# Stepwise substitutions in a minibinder for a DUF4404 family protein

The starting design was a helical minibinder of 70 residues, and its target was a DUF4404 family protein from a Leptospiraceae bacterium. At the outset, the binder had no well-defined position on the target. All structures and binding outcomes described here were predicted by computation, and none was measured.

Target sequence: MIQDTISKIEENIKNTQNINDEKKEAILGLINSLKEEVIELSKTNHEDATTVANFTKVSTHEATKSTKDEELLGLSLKGLSQSVTKFEASHPDLVAVVNSICSSLSNSGF

Starting design: SLDEVIEAFKRIMRKAYGLEEADLRILDRLLRIEMLESQRRIMRRKRIEFPDLEEDFEEYERLIEEEMRR

This is the structural model for those sequences.
């Protein structure tokens, strides 16, 4: 379920010891916004909403590891970005949230 | 073959991360594009080095651009 996937993302971020509280709060805010957009998208585009959630889960899981696989993180972030490309016109808030998540998870110190 | 390698990669990603067929189609495209981008970066550097081959480089750029739009 999409909501189960988002809940696992939130739990992973809350429980990690590898990022500071300020960055946790920022990313958790973005994940909450993503949840709202993905639930709405799922009403008309369930498969696409699932894909967005799945790539976010891979990205956040890898980004929060103490020893990250930078190549997998990069690939999963590209997958996340690609998953929303067709929604630039119809769902700009979704695309904006995804872009913010990708930028945040790409930054040094995350 | 390259196809078999990509299928094996996708199978592992499906099992490891619970990815679905639509997700794997995105990965397939990304893996193939990354290979082409690496080749393209080499050819763009060589184009400067070998200006006598301008027509060959132009055809290369046309073909790789077409393939990357697929």
């Amino acid at each position: 379920m999409i909501q189960d996937t988002i809940s696992k993302i939130e739990e992973n971020i809350k429980n990690t010891q590898n990022i500071n509280d300020e960055k946790k709060e920022a990313i958790l805010g973005l994940i909450n916004s993503l949840k709202e957009e993905v639930i709405e998208l799922s009403k008309t585009n369930h498969e696409d909403a699932t894909t967005v959630a799945n790539f976010t889960k891979v990205s956040t899981h890898e980004a929060t590891k103490s020893t990250k696989d930078e190549e997998l993180l990069g690939l999963s972030l590209k997958g996340l970005s690609q998953s929303v490309t067709k929604f630039e016109a119809s769902h700009p808030d979704l695309v904006a949230v995804v872009n913010s998540i990708c930028s945040s998870l790409s930054n040094s110190g995350f | 073959s390259l196809d078999e390698v990509i299928e094996a990669f996708k199978r592992i990603m499906r099992k490891a991360y619970g990815l679905e067929e639509a997700d794997l189609r995105i990965l397939d495209r990304l893996l193939r594009i990354e290979m082409l981008e690496s080749q393209r970066r080499i050819m763009r550097r060589k184009r400067i080095e070998f200006p006598d081959l301008e027509e060959d480089f132009e055809e290369y750029e046309r073909l790789i651009e077409e393939e990357m739009r697929r």

Each step made one substitution in the baseline, meaning the best design up to that point, and was judged against it.

## Step 1: I26T

The first substitution, I26T, weakened predicted affinity for the target. In the binder's second helix, threonine kept the branched shape of Ile26 but was smaller and more polar. Neither version could be placed reliably on the target, so contacts could not explain the difference. Ile26 was retained.

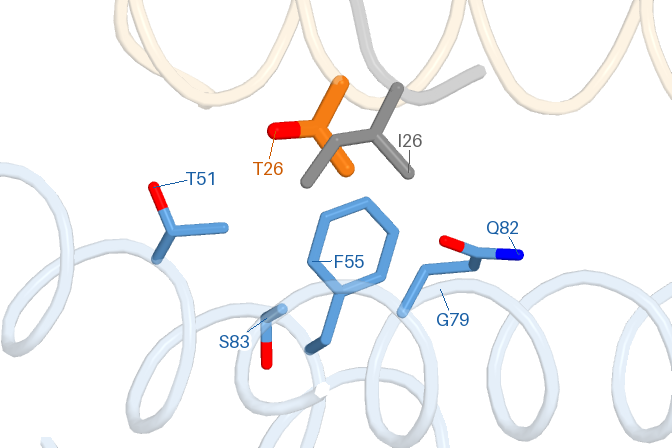
The I26T substitution, with the old side chain in gray, the new one in orange, and target residues Thr51, Phe55, Gly79, Gln82 and Ser83 in blue. These views use one predicted model apiece and draw its polar contacts as dashes; the text follows the consensus of the predictions, so the two can differ.

## Step 2: F9L

According to the prediction, F9L made binding weaker. It exchanged an aromatic ring in the binder's first helix for a smaller aliphatic group. The complex was poorly defined both before and after, leaving no contacts to compare, and the starting design remained the baseline.

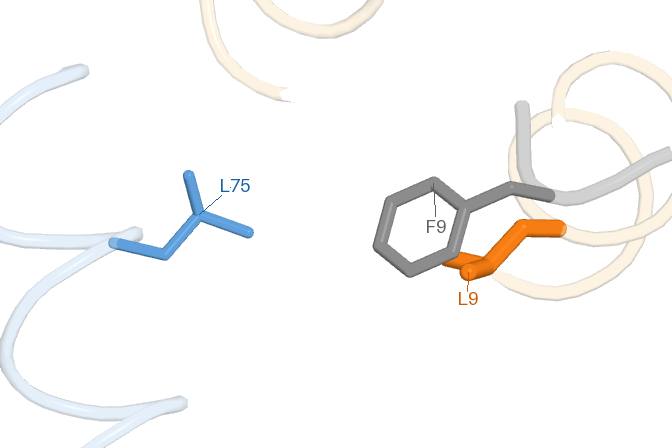
The F9L substitution beside target residue Leu75.

## Step 3: K46R

What K46R did, in essence, was boost predicted binding. Arginine preserved the positive charge at this position in the third helix while offering a broader group with more hydrogen bond donors. The binder now took up a defined position on the target, yet its Arg46 made no consistent contact there, so direct interactions did not explain the gain. K46R was carried forward into the new baseline.

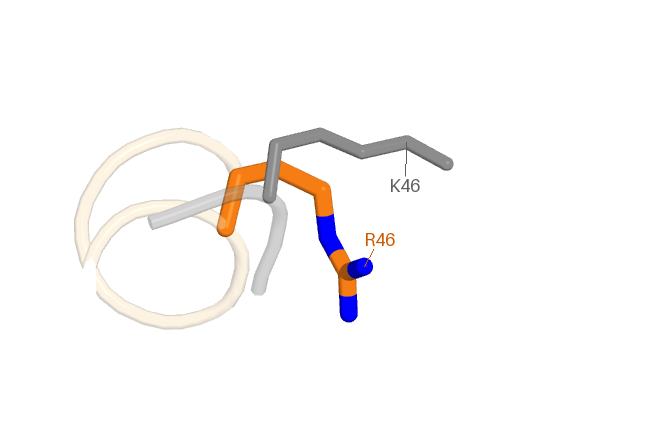
The K46R substitution, with no target residue near enough to be drawn.

## Step 4: I26W

I26W greatly weakened predicted affinity. In the baseline, the binder's Ile26 rested against Phe55, Gln82 and Ser83 of the target, whereas the tryptophan variant had no reliable placement. The site probably suited the size and shape of isoleucine, with little room for a rigid double ring. The substitution was discarded.

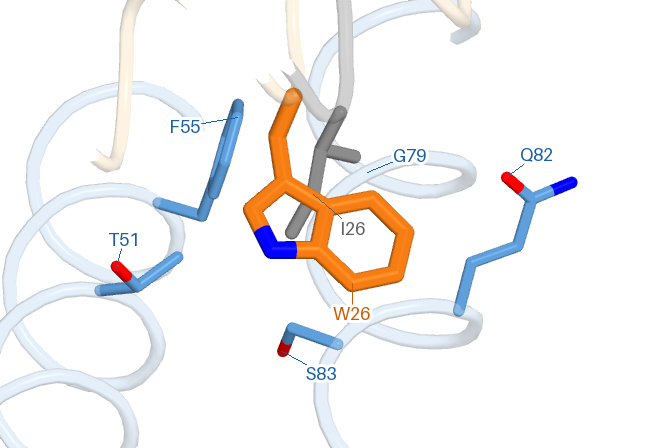
The I26W substitution among target residues Thr51, Phe55, Gly79, Gln82 and Ser83.

## Step 5: E34F

On this prediction, E34F made binding much weaker. Glu34, in the loop between the binder's second and third helices, had formed a salt bridge with target Lys78. With phenylalanine, the complex lost its defined arrangement. The substitution removed a charge and added a bulky ring at once, so this step alone could not show which mattered. Glu34 stayed.

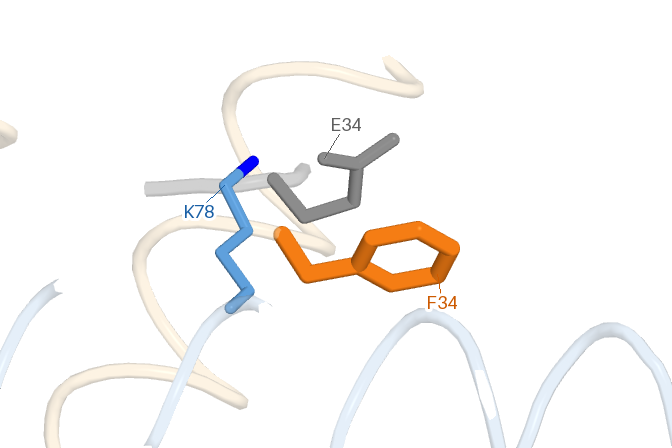
The E34F substitution beside target residue Lys78.

## Step 6: L30M

The effect of L30M was a sharp reduction in predicted binding. Leu30, in the binder's second helix, had lain against target Leu75 and Lys78, and the methionine variant could not be positioned with confidence. Both side chains are hydrophobic, which suggested that the compact, branched shape of leucine mattered. The baseline was unchanged.

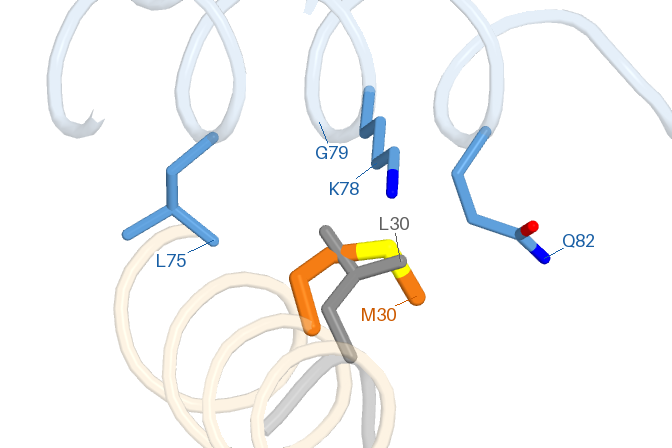
The L30M substitution with target residues Leu75, Lys78, Gly79 and Gln82.

## Step 7: E20Y

E20Y lowered the computed affinity for the target. Glu20, in a binder loop, had only grazed target Met1, Thr50 and Asn54, yet tyrosine left the binder's position uncertain. Such light contacts did not account for the loss. Glutamate was kept.

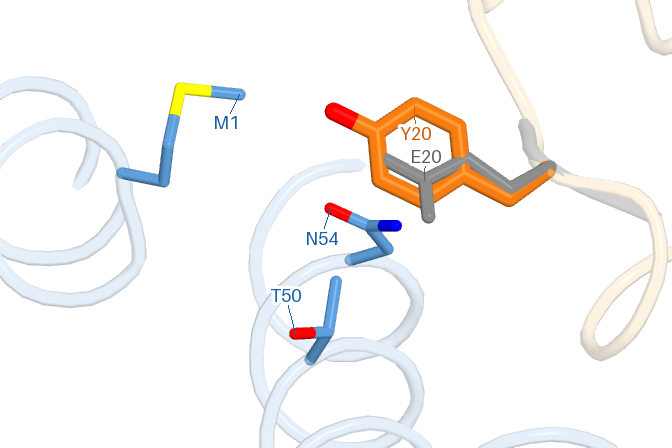
The E20Y substitution near target residues Met1, Thr50 and Asn54.

## Step 8: L27A

As modelled, L27A made binding far weaker. From the binder's second helix, Leu27 had touched two hydrophobic target residues, Phe55 and Leu75. Alanine left only a methyl group, probably too little to fill that space, and no clear binding arrangement survived. Leu27 was retained.

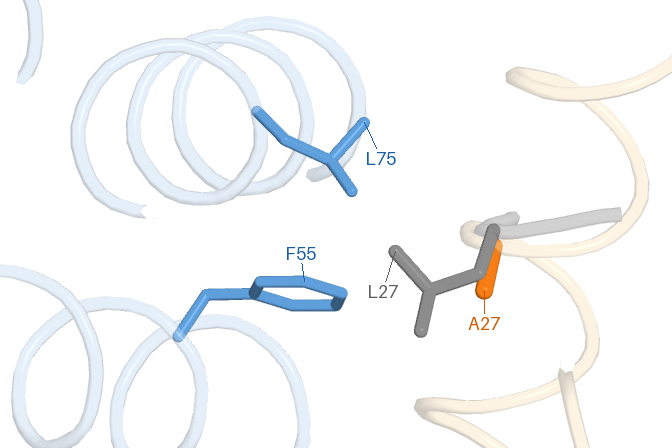
The L27A substitution with target residues Phe55 and Leu75.

## Step 9: I26M

What I26M did was reduce predicted binding. The contacts of binder Ile26 with target Phe55, Gln82 and Ser83 again gave way to an ill-defined complex. Smaller, larger and more flexible replacements had now all fared worse, suggesting a preference for the particular hydrophobic shape of isoleucine, which stayed in the baseline.

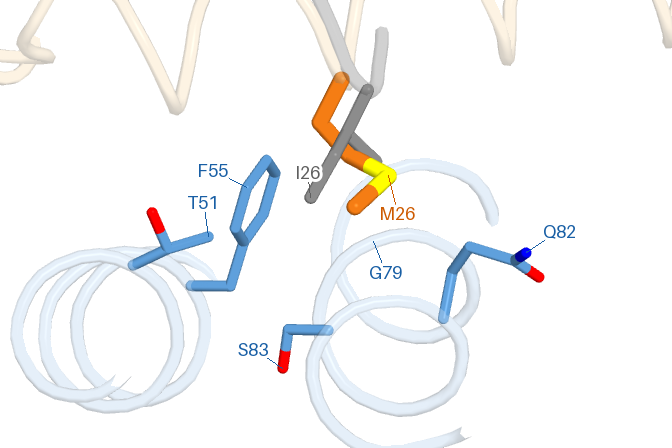
The I26M substitution among target residues Thr51, Phe55, Gly79, Gln82 and Ser83.

## Step 10: L27W

L27W severely weakened the expected affinity. Where the binder's Leu27 had fitted against target Phe55 and Leu75, tryptophan yielded no dependable placement and was rejected. Taken with the alanine result, this implied a space of limited size, which a side chain could either underfill or overfill.

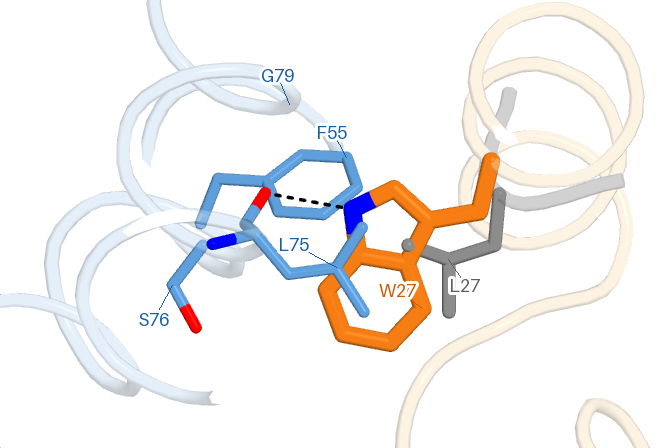
The L27W substitution with target residues Phe55, Leu75, Ser76 and Gly79.

## Step 11: F9Y

By this prediction, F9Y made binding much weaker. The binder's Phe9 had contacted target Leu75, and adding a single hydroxyl group left the complex unresolved. A hydroxyl needs both room and a hydrogen bond partner, and a close-fitting nonpolar site may have offered neither. Phe9 was kept.

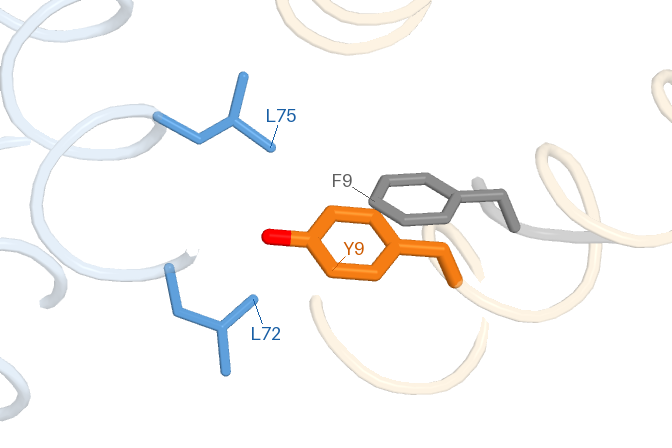
The F9Y substitution beside target residues Leu72 and Leu75.

## Step 12: A22I

The result of A22I was a large drop in modelled binding. Ala22, early in the binder's second helix, had sat against target Glu47, but the isoleucine variant found no settled position. Alanine allows helices to approach closely, and a larger branched group plausibly obstructed that approach. The substitution was not adopted.

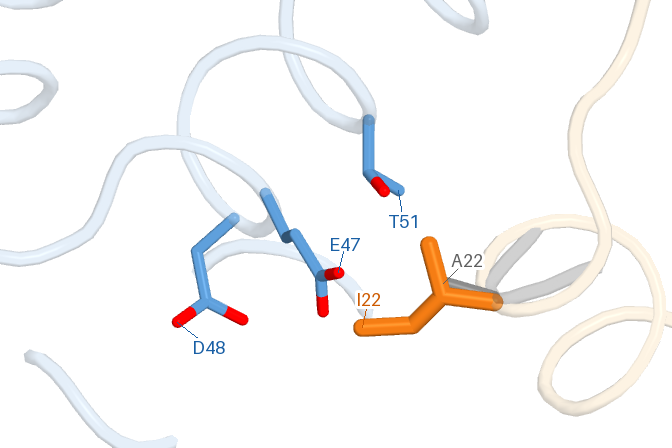
The A22I substitution near target residues Glu47, Asp48 and Thr51.

## Step 13: D23F

D23F weakened predicted affinity for the target. Asp23, in the binder's second helix, had hydrogen bonded to target Thr51 and Asn54 while lying against both and against Phe55. A phenylalanine side chain cannot form those bonds, which may explain why the binder no longer had a clear position. Asp23 remained.

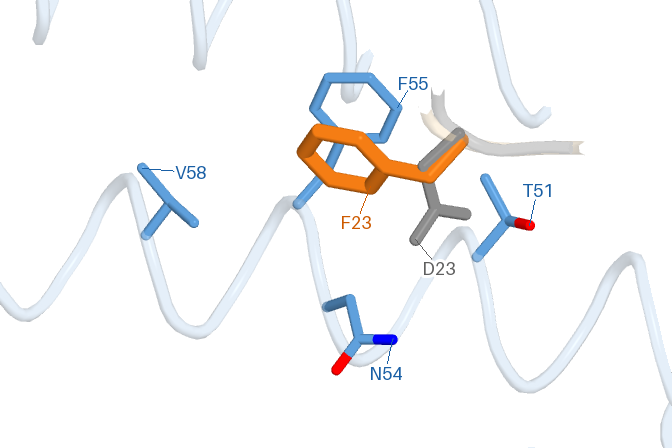
The D23F substitution with target residues Thr51, Asn54, Phe55 and Val58.

## Step 14: F9V

In the prediction, F9V made binding far weaker. Valine replaced the ring that had reached target Leu75 with a much shorter group, and the binder's placement became uncertain. Leucine, tyrosine and valine had each lost to phenylalanine, so the position appeared to need a large, wholly nonpolar ring. The baseline stood.

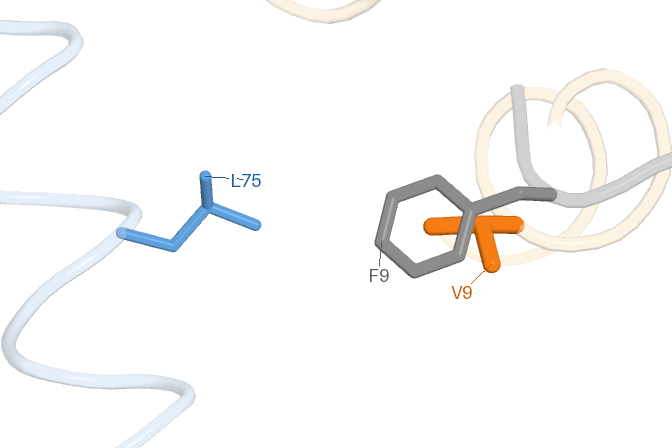
The F9V substitution beside target residue Leu75.

## Step 15: L30F

What L30F did was lower predicted binding, though less severely than L30M. The packing of binder Leu30 against target Leu75 and Lys78 was replaced by no reliable interface. A second hydrophobic replacement falling short supported the inference that shape mattered here, and leucine was retained.

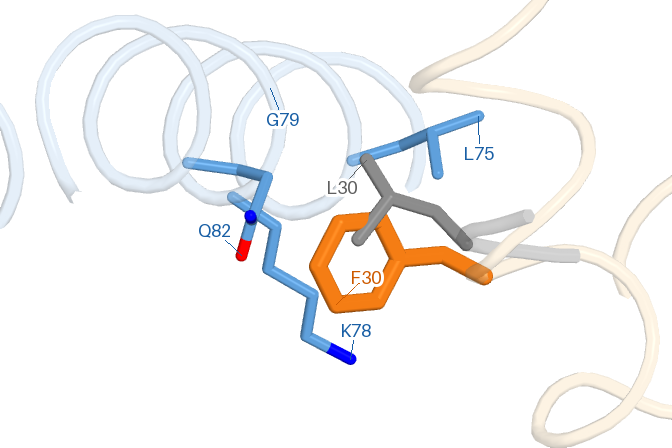
The L30F substitution with target residues Leu75, Lys78, Gly79 and Gln82.

## Step 16: I33G

I33G greatly improved predicted affinity for the target. Position 33 lay at the end of the binder's second helix, where neither isoleucine nor glycine made a lasting contact with the target. The interface changed elsewhere. Binder Glu34 gained packing against target Leu75, while Ser38 and Arg41 in the third helix gained a hydrogen bond and a salt bridge, respectively, with target Glu71. In exchange, binder Tyr17 lost contact with target Leu72, and binder Leu27 with target Phe55.

Glycine permits backbone angles that are unfavorable for other residues, and it often terminates helices. It may have let the adjoining loop turn so that the third helix met the target more closely. I33G joined K46R in the baseline.

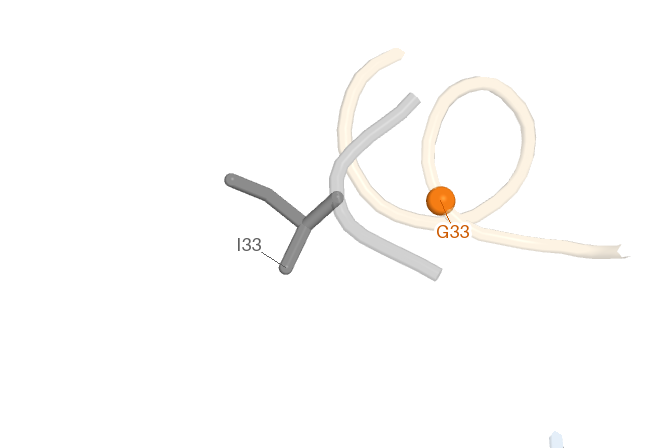
The I33G substitution, with no target residue near enough to be drawn.

## Step 17: E34M

On this prediction, E34M left binding about the same. The binder's Glu34 had touched target Leu75 and formed a salt bridge with target Lys78; methionine kept the first contact and gave up the second. The salt bridge therefore seemed dispensable in this baseline. The earlier loss with phenylalanine may have reflected its rigid bulk more than the missing charge, although that step preceded I33G. With no clear gain from methionine, Glu34 was retained.

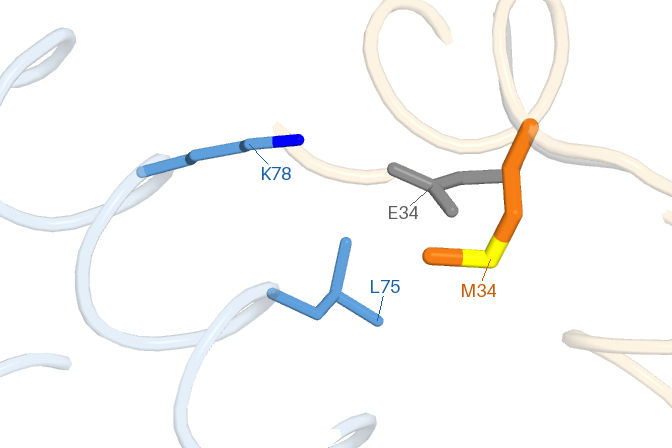
The E34M substitution beside target residues Leu75 and Lys78.

## The final design

The best design carried K46R and I33G. It was predicted to bind far better than the starting design, and its interface was modelled with confidence.

Final design: SLDEVIEAFKRIMRKAYGLEEADLRILDRLLRGEMLESQRRIMRRRRIEFPDLEEDFEEYERLIEEEMRR

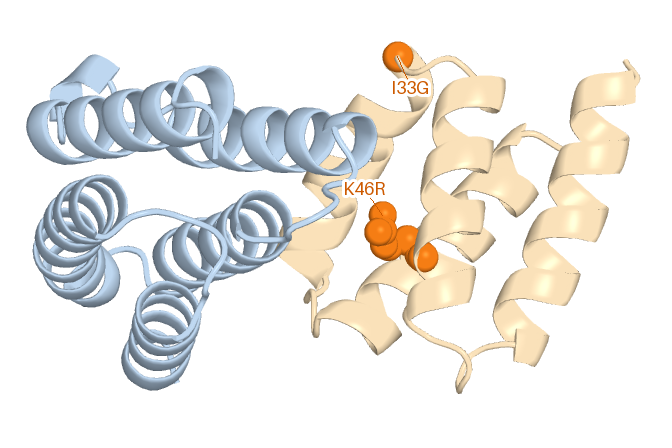
The whole final complex, with the target in pale blue, the binder in pale orange, and the substituted residues Gly33 and Arg46 marked by orange spheres.

## What the target wants from a binder

The predictions favored a closely fitted hydrophobic center. Binder Phe9, Leu27 and Leu30 converged on target Leu75, while binder Ile26 lay against target Phe55 and Ser83. The preferred side chains were a nonpolar aromatic ring at position 9, isoleucine at 26, and leucine at 27 and 30. Binder Tyr17, which was never varied, added a contact with target Val58.

On one side of this center, the predictions favored a small residue at binder position 22, against target Glu47, and a hydrogen bonding aspartate at 23, against target Thr51 and Asn54. Binder Arg25 also paired with target Glu47.

On the other side, the third helix met a largely charged surface. Binder Ser38, Arg41 and Arg45 engaged target Glu71, binder Arg45 and Arg46 formed salt bridges with target Asp69, and binder Ile42 and Arg46 touched target Leu72. Binder Glu49 paired with target Lys65. The charge match was imperfect, since Arg46 also lay near target Lys65 and Glu49 near target Glu62. Of these binder positions only 46 was varied, and arginine was preferred to lysine.

Between the second and third helices, the predictions favored glycine at position 33 and a flexible side chain, glutamate or methionine, at 34. They disfavored resizing or reshaping the central hydrophobic residues, adding bulk at 22, and introducing aromatic rings at 20, 23 or 34.